The binder covers two neighboring features of the target: the exposed edge of a strand, and a helix with the loops around it. The strand edge is rich in acidic side chains and also carries a tryptophan, while the helix side offers tyrosines, a proline, small residues and an arginine. A good partner therefore has to answer negative charge, greasy aromatic surface and an isolated positive charge within one small footprint. The target is the oxidized purine nucleoside triphosphate hydrolase from the Terrabacteria group, and the chain shown may be one domain of it. Enzymes of this kind clear oxidized nucleotides from the cell's pool. The binder is a minibinder of 91 residues.

All the structures described here are computer models, and each verdict expresses only how good the interface was predicted to be; no laboratory measurement stands behind any of it.

Target sequence: MIEATLCFLLAGERILLGMKKRGLGVGKWNGFGGKVEVGEDVAQTAVRELHEEAGITVTAADLTQMAQLTFNMPTWDMLVHVFVAHQWRGEPRESEEMQPRWFDIAAIPYDQMWADDACWLPYLLRGQPVRAWFRYAEDSETLAAWEIEEI

Starting binder sequence: MSRPGRVRLRIRVEALDEPAEPVISETVEPSTDPAFAGRLQRTHHLNLDPPAFLAYLDENDIGLTPDEKAGIKHAVLKSSGLSVRAEIIEY

Computed backbone of the complex, before any changes:
Amino acid sequence: MIEATLCFLLAGERILLGMKKRGLGVGKWNGFGGKVEVGEDVAQTAVRELHEEAGITVTAADLTQMAQLTFNMPTWDMLVHVFVAHQWRGEPRESEEMQPRWFDIAAIPYDQMWADDACWLPYLLRGQPVRAWFRYAEDSETLAAWEIEEI
Amino acid sequence: MSRPGRVRLRIRVEALDEPAEPVISETVEPSTDPAFAGRLQRTHHLNLDPPAFLAYLDENDIGLTPDEKAGIKHAVLKSSGLSVRAEIIEY
Repeated sequence: MIEATLCFLLAGERILLGMKKRGLGVGKWNGFGGKVEVGEDVAQTAVRELHEEAGITVTAADLTQMAQLTFNMPTWDMLVHVFVAHQWRGEPRESEEMQPRWFDIAAIPYDQMWADDACWLPYLLRGQPVRAWFRYAEDSETLAAWEIEEI
Repeated sequence: MSRPGRVRLRIRVEALDEPAEPVISETVEPSTDPAFAGRLQRTHHLNLDPPAFLAYLDENDIGLTPDEKAGIKHAVLKSSGLSVRAEIIEY
């Protein structure tokens, strides 16, 4: 099972998302993250990926884990640790992987995101941690089943 | 605003490739989950076509915020299937 992180920056009523420029999920808006590397814990991964993808510096203490998501995809499975940060250093900048953009929370572009995001982002946005599981259909775009639980 | 008496909510959804034979029922029993010992668990058992499921969420107070409800509706509309089987569990 692949293990990965995802991080969202929140500032008042706004959330920072990135347009994925290449690889899995290209053309979708998402948070910032990537695969856990050898010798890293999940917080270290989240810190590293946020800097690599958006030029933003945080420490592990700036991160709050808000979700644990399990994905069953047609050809791979993934466990994703989701974090939020409310403070950071630096300004978001484009990288090879992501084009950052601030969105009003009331206008999050769910139609241009993975189908599962609308299930759990609202919980994250009100500060409610969740555990969830999602199975995608053969097209890797539609959901076949899911479960979400407040923790 | 959350419902009085609710501690946690768990929602399970499965998209089915067959038309729904409508089911709307409810069970209430002591929780068997060690984390919720001593609490009652209310389970809403649903088998509905997608429009009926979306209407159920609007017509019944299960303690979802407007944004959470909209999100579940979005996910159901992004699901593959002719009907939705769901369990909505309140602890």

In the starting model, the binder's first strand ran along the target's edge strand, and the backbones of binder L9, I11, V13 and A15 hydrogen-bonded to those of target E150, I148, W146 and A144. Between them, binder R6, R10 and R12 formed salt bridges with target E150, E147 and E147 respectively. The binder's second helix covered the rest: E68 paired with target R126 and lay against Y123, H74 rested on Y110 and A118, and A75 sat against W146. Each design below changed the working design, meaning the best one so far, and replaced it only if it was predicted to be better.

The first design carried E87T, on the binder's fourth strand, where the glutamate had no lasting contact with the target. The replacement was computed to be favorable, by a plain margin, and it became the working design. T87 did not touch the target either. Elsewhere, binder E68 gained a hydrogen bond to target Y123, while K78 and S80 lost their backbone hydrogen bonds to L143. These shifts do not explain the gain.

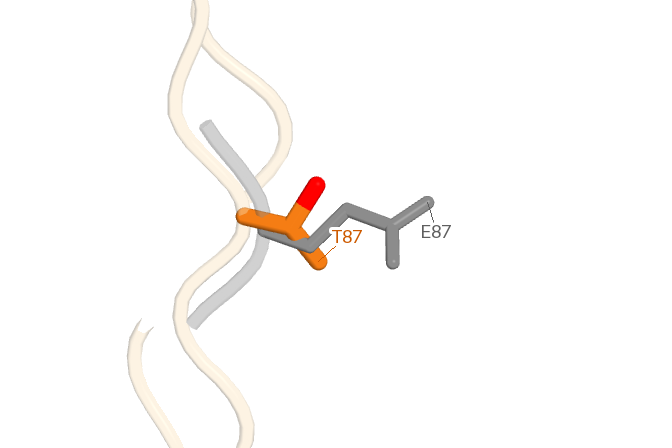
Close-up of E87T, with the old side chain in gray and the new one in orange; the target's residues are blue in these views, but none lies close enough to be drawn here. These views use one predicted model apiece and draw its polar contacts as dashes; a bond that most other predictions lack is treated as absent in the text.

S2E/E68I/G71Y came next. Binder S2, in the leading loop, only grazed target R126. E68, on the second helix, hydrogen-bonded to Y123, packed against it and formed a salt bridge with R126, and G71, on the same helix, came lightly up to A118 and C119. Together the three replacements were predicted to weaken binding greatly, so the working design stayed. I68 kept its packing on Y123 but lost the salt bridge, Y71 now lay on P122, and E2 touched nothing lasting. An uncharged isoleucine cannot pair with R126, which may have contributed, but the three changes cannot be separated here.

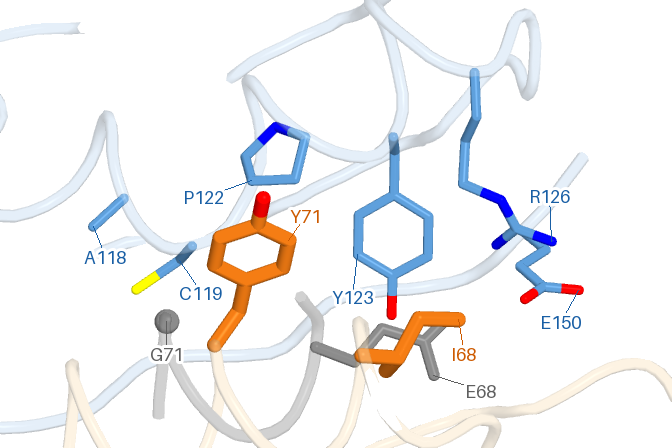
Close-up of E68I and G71Y, with target residues A118, C119, P122, Y123, R126 and E150.

R10I changed the middle of the binder's first strand, where the arginine formed a salt bridge with target E147 and packed on E149. The predicted binding was essentially unchanged, and the working design was kept. I10 packed on both E147 and E149, and neighboring L9 picked up a contact with Y123. Contact with the carbon portions of the two glutamates probably made up for the lost charge pairing.

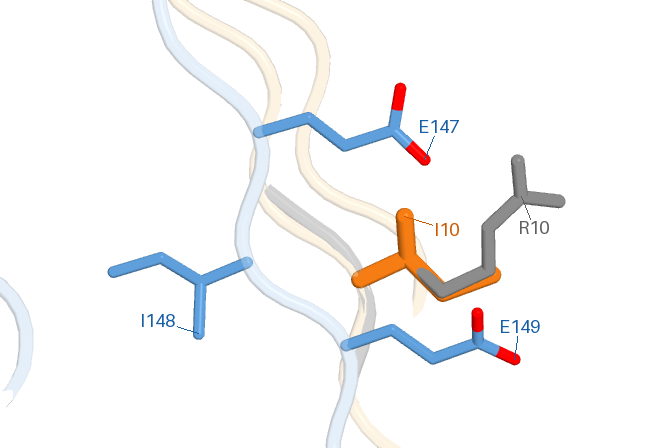
Close-up of R10I, with target residues E147, I148 and E149.

In R3M/V13A/A75R, the changes fell on the leading loop, the first strand and the second helix. Binder R3 had no lasting contact, V13 packed on target W146 and hydrogen-bonded to it through the backbone, and A75 also lay against W146. The combination was computed to be strongly unfavorable and was not carried forward. The model could not place the new side chains reliably, so their contacts cannot be read. Two of the changes altered the surroundings of W146, one by shrinking a greasy side chain and the other by adding a bulky charged one; either may have mattered, but neither was isolated.

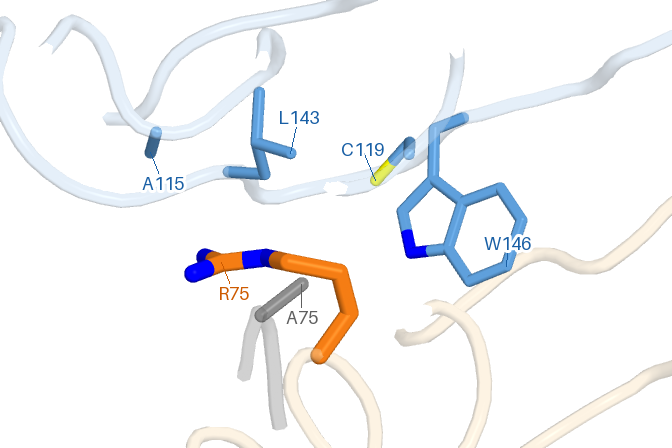
Close-up of A75R, with target residues A115, C119, L143 and W146.

L77D was also on the second helix, at a position where the leucine had no lasting contact with the target. This replacement was predicted neither to boost nor to diminish binding, and the working design stood. D77 made no contact of its own. Around it, binder E68 lost its hydrogen bond to target Y123 and I72 its packing on W146, while E14 gained a salt bridge with R135. The even result suggests that no single one of these contacts was decisive.

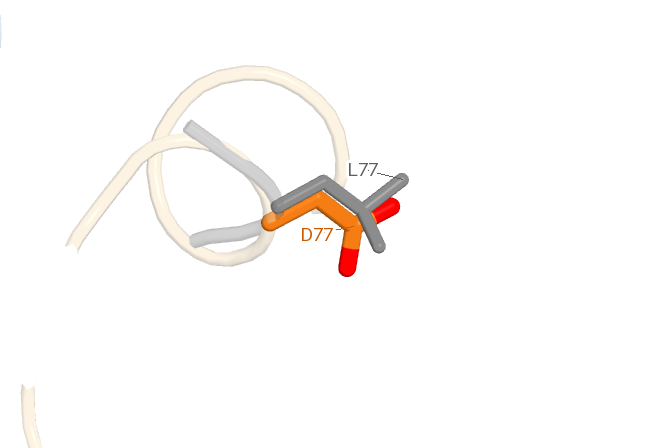
Close-up of L77D, where no target residue is close enough to be drawn.

G71Y was then made alone. The glycine, on the face of the second helix turned toward the target, sat lightly near A118 and C119. The change was predicted to diminish binding by a large margin, and the working design remained in place. Y71 did make broad contact, with target A118, C119, P122 and Y123, but binder D67 lost P122, I72 lost W146 and H74 lost Y110. The likely reason is size: the large ring appears to have taken room that its neighbors needed. It also suggests that this tyrosine accounted for much of the earlier loss in S2E/E68I/G71Y.

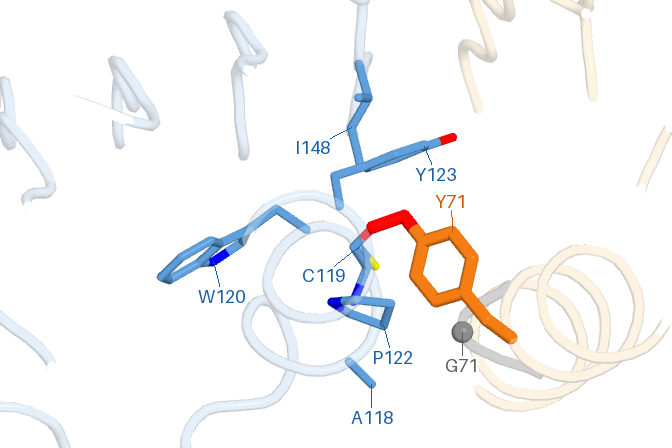
Close-up of G71Y, with target residues A118, C119, W120, P122, Y123 and I148.

A75V enlarged a small residue on the second helix that packed on target W146. The computed effect was close to nil, and the working design did not change. V75 kept W146 and added contacts with C119 and L143, while binder E68 lost its hydrogen bond to Y123. A modest greasy side chain evidently fits in the model, though the extra contact brought no predicted benefit.

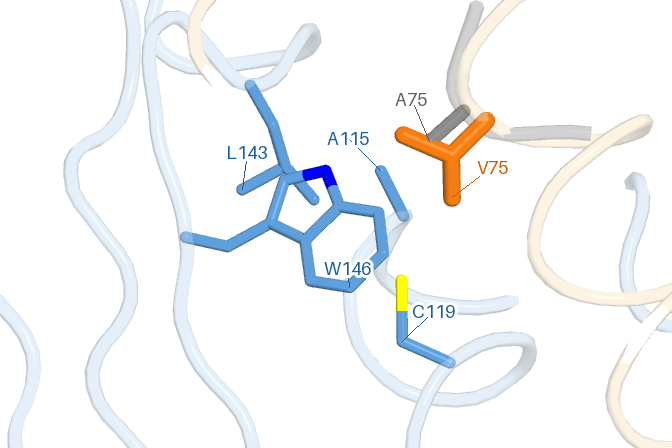
Close-up of A75V, with target residues A115, C119, L143 and W146.

R10L/E68D/K78P altered the first strand and two points on the second helix. Binder R10 formed its salt bridge with target E147 and packed on E149; E68 held Y123 and R126; K78 lay loosely near M113, A115 and T142. The set was predicted to weaken binding, plainly though not drastically, and was set aside. L10 packed on E147 only, D68 kept the salt bridge with R126 and the packing on Y123 but not the hydrogen bond, and P78 touched nothing lasting. That lost hydrogen bond is a poor explanation by itself, because L77D and A75V lost it too without a predicted penalty. The drop cannot be assigned to one replacement.

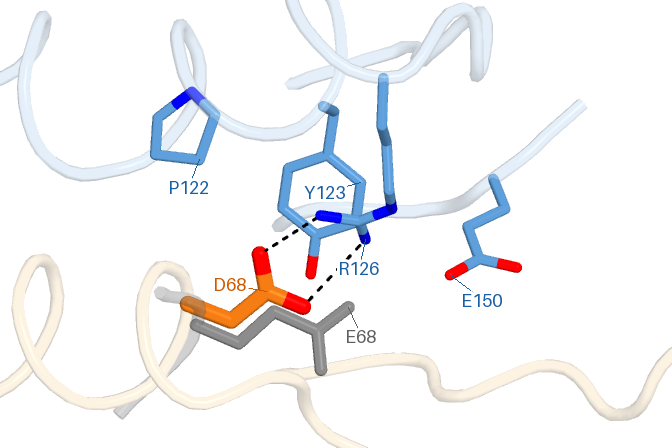
Close-up of E68D, with target residues P122, Y123, R126 and E150.

R10V returned to the first strand, again replacing the arginine that paired with target E147 and packed on E149. Predicted binding held level, and the working design was retained. V10 packed on both glutamates, and L9 again reached Y123. As with isoleucine, greasy contact probably offset the missing charge.

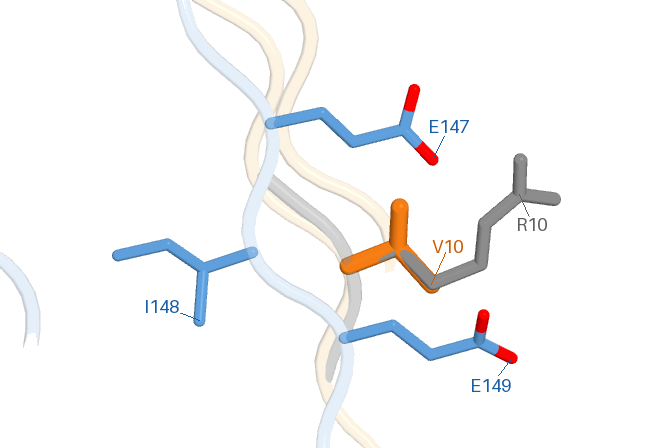
Close-up of R10V, with target residues E147, I148 and E149.

H74Q/S80K/I89V combined one contact residue with two that had no lasting contact. Binder H74, on the second helix, packed on target Y110, D111 and A118; S80 lay in the loop after it, and I89 on the fourth strand. Taken together, the replacements were computed to be neutral, and the working design stayed. Q74 formed a hydrogen bond to D111 in place of the packing, and neither K80 nor V89 touched the target steadily. One polar hydrogen bond may have compensated for the lost ring contact.

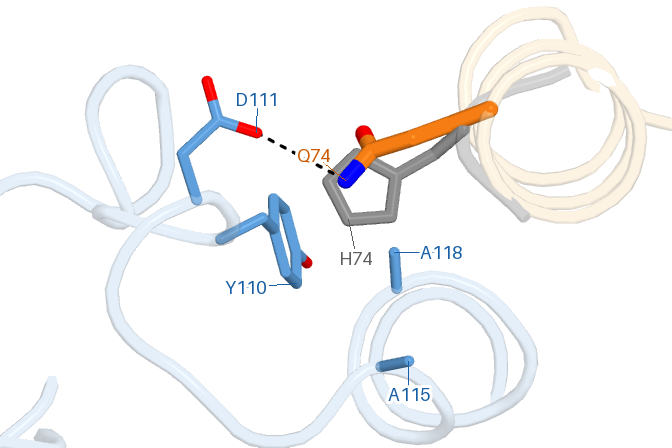
Close-up of H74Q, with target residues Y110, D111, A115 and A118.

E14L swapped a charged residue for a greasy one near the end of the first strand, where the glutamate packed on target A145. It was computed to be unfavorable, to a moderate degree, and was not kept. L14 only skimmed A144 and A145. Losing the negative charge may have mattered, since target R135 is close enough for E14 to have paired with it in the L77D model.

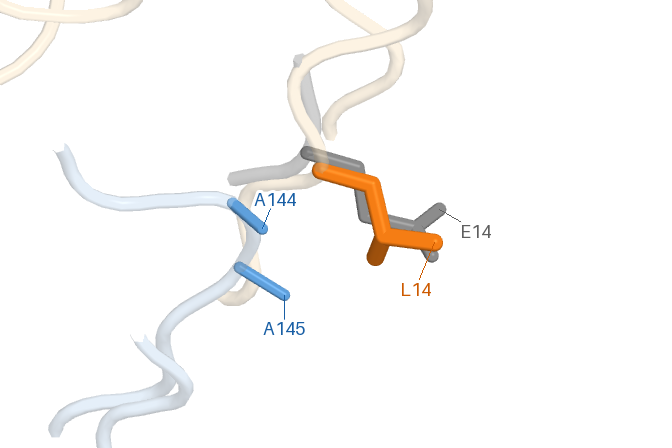
Close-up of E14L, with target residues A144 and A145.

R10F put an aromatic ring in place of the arginine that bridged to target E147 and packed on E149. No real difference in binding was predicted, so the working design was unchanged. F10 lay against both E147 and E149, and L9 touched Y123 as it had with the other greasy residues. The larger ring appears to have been tolerated for the same reason: contact replaced charge.

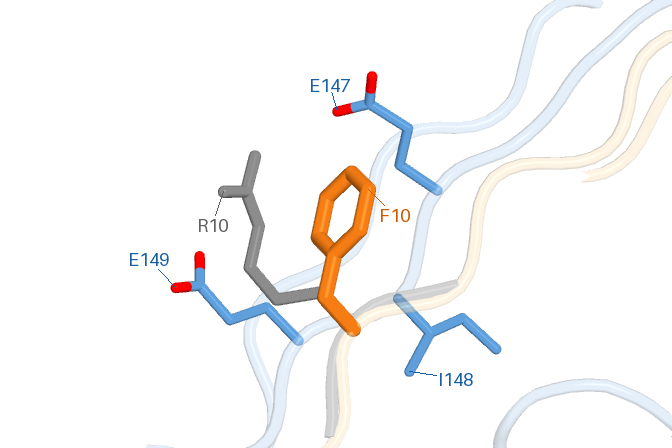
Close-up of R10F, with target residues E147, I148 and E149.

I89V, previously seen in company, was tested alone on the fourth strand, where the isoleucine had no lasting contact. Binding was predicted to stay as it was, and the working design with it. V89 made no contact either. With two similar greasy side chains away from the target, little change would be expected.

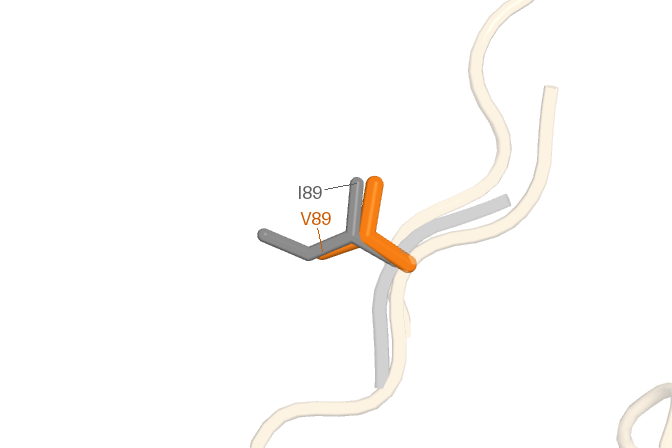
Close-up of I89V, where no target residue is close enough to be drawn.

L9F/V13M/G71A touched two first-strand positions and one on the second helix. Binder L9 packed on target E150 and hydrogen-bonded to it through the backbone, V13 did the same with W146, and G71 sat lightly by A118 and C119. The trio was predicted to diminish binding severely, and the working design was kept. Again the model gave no dependable placement for the new side chains. Bulkier residues at three contact points may have crowded the interface, but which of them mattered is unknown.

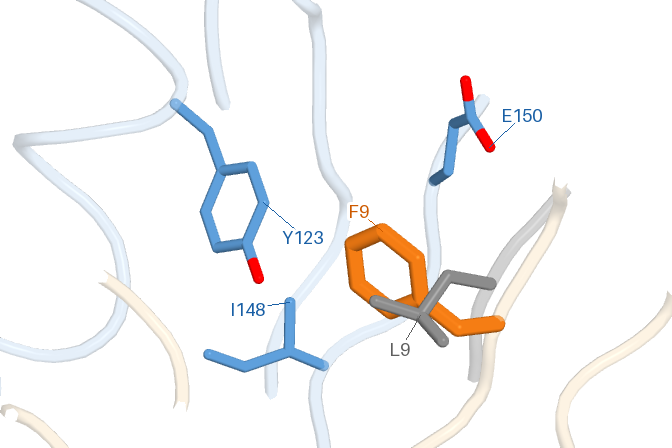
Close-up of L9F, with target residues Y123, I148 and E150.

R12K exchanged one positive side chain for another on the first strand, where the arginine packed on target E147 and formed a salt bridge with it. The replacement was computed to be neither favorable nor unfavorable, and the working design stood. K12 kept both interactions, and L9 gained contact with Y123. The preserved positive charge is the likely reason for the even result.

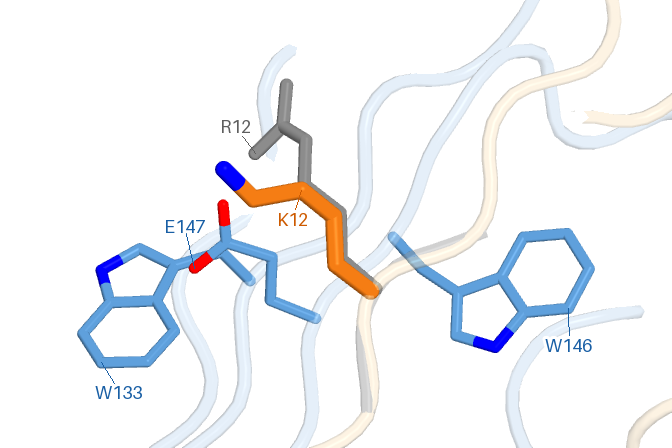
Close-up of R12K, with target residues W133, W146 and E147.

E14Q kept nearly the size and shape of the glutamate that packed on target A145, but removed its charge. It was predicted to weaken binding, by a plain margin, and was not adopted. Q14 still packed on A145, though binder I72 lost W146. Since the local contact survived, the missing negative charge is the likelier cause, in line with E14L.

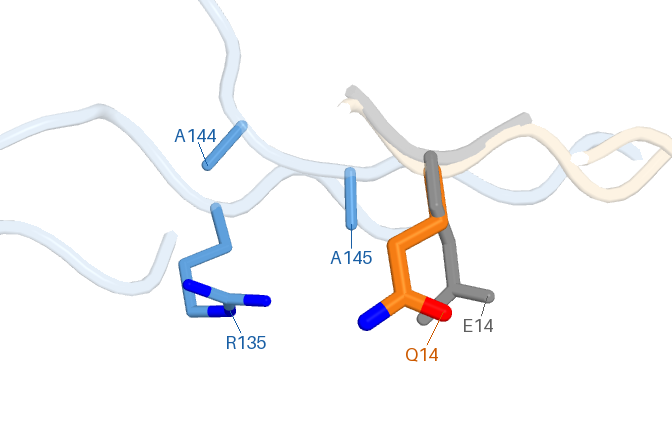
Close-up of E14Q, with target residues R135, A144 and A145.

A15L/S25T/K78G changed the end of the first strand, the second strand and the second helix. Binder A15 hydrogen-bonded to target A144 through its backbone, S25 had no lasting contact, and K78 sat loosely near M113, A115 and T142. Together they were predicted to boost binding plainly, and all three entered the working design. L15 kept the backbone hydrogen bond and added packing on A144 and W146; T25 touched nothing, and G78 only brushed T142. The new greasy contact from L15 is a plausible source of the gain, but the three were never separated.

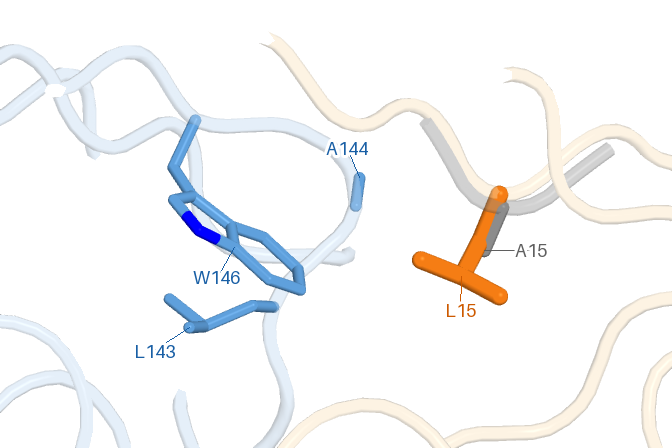
Close-up of A15L, with target residues L143, A144 and W146.

I11V, made on that updated design, trimmed a first-strand residue whose backbone hydrogen-bonded to target I148. Predicted binding did not move appreciably, and the working design was left as it was. V11 kept the hydrogen bond. Such a small change in a greasy side chain, with the backbone contact intact, would be expected to matter little.

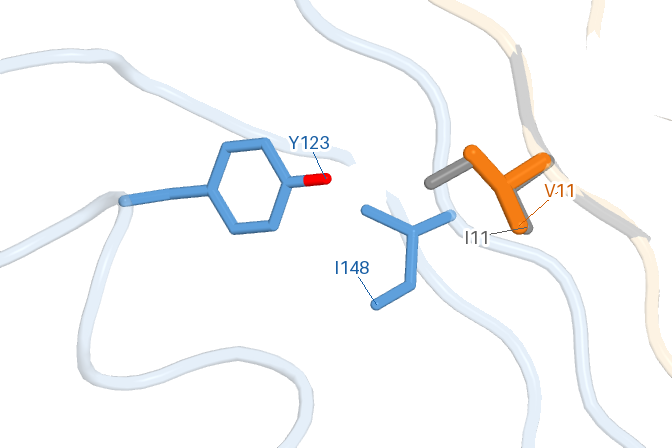
Close-up of I11V, with target residues Y123 and I148.

The best design overall was therefore the start with E87T, A15L, S25T and K78G. It was predicted to bind far more strongly than the starting design. In its model, the backbone pairing along the target strand was intact, binder R8 formed a salt bridge with target E149, and I72, A75, V13 and L15 all packed on W146.

Sequence of the best design: MSRPGRVRLRIRVELLDEPAEPVITETVEPSTDPAFAGRLQRTHHLNLDPPAFLAYLDENDIGLTPDEKAGIKHAVLGSSGLSVRATIIEY

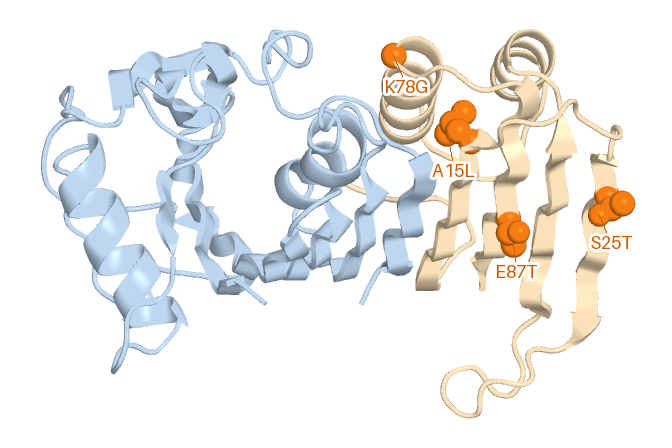
The whole complex of the best design, with the target in pale blue, the binder in pale orange, and the side chains that differ from the start as orange spheres.

The predictions favor a binder that lines its first strand along the target's edge strand, from A144 to E150, and sets its second helix against the target's helix and loops. On the strand, binder positions 9, 11, 13 and 15 supply the backbone hydrogen bonds. Valine served as well as isoleucine at 11, and leucine at 15 probably helps by covering W146. Changes at 9 and 13 appeared only in sets that fared badly, so keeping L9 and V13 is the cautious choice.

Facing the target's glutamates, position 12 worked with either arginine or lysine, while position 10 was flexible: arginine, isoleucine, valine and phenylalanine were all predicted to do about equally well. Position 14 favored glutamate, since both leucine and glutamine cost predicted binding.

On the helix, position 71 should stay small; tyrosine there was predicted to be costly even alone, and alanine was tried only in a poor set. Position 75 accepted alanine or valine, while arginine there remains in doubt because it came with other changes. Glutamate at 68 suits R126 and Y123, though its replacements were never tested alone. Position 74 seemed to tolerate glutamine, and glycine at 78 belonged to a favorable set, whereas proline there belonged to an unfavorable one. Above all, the predictions advise against bulk where the helix comes close to the target, and against giving up the negative charge at 14.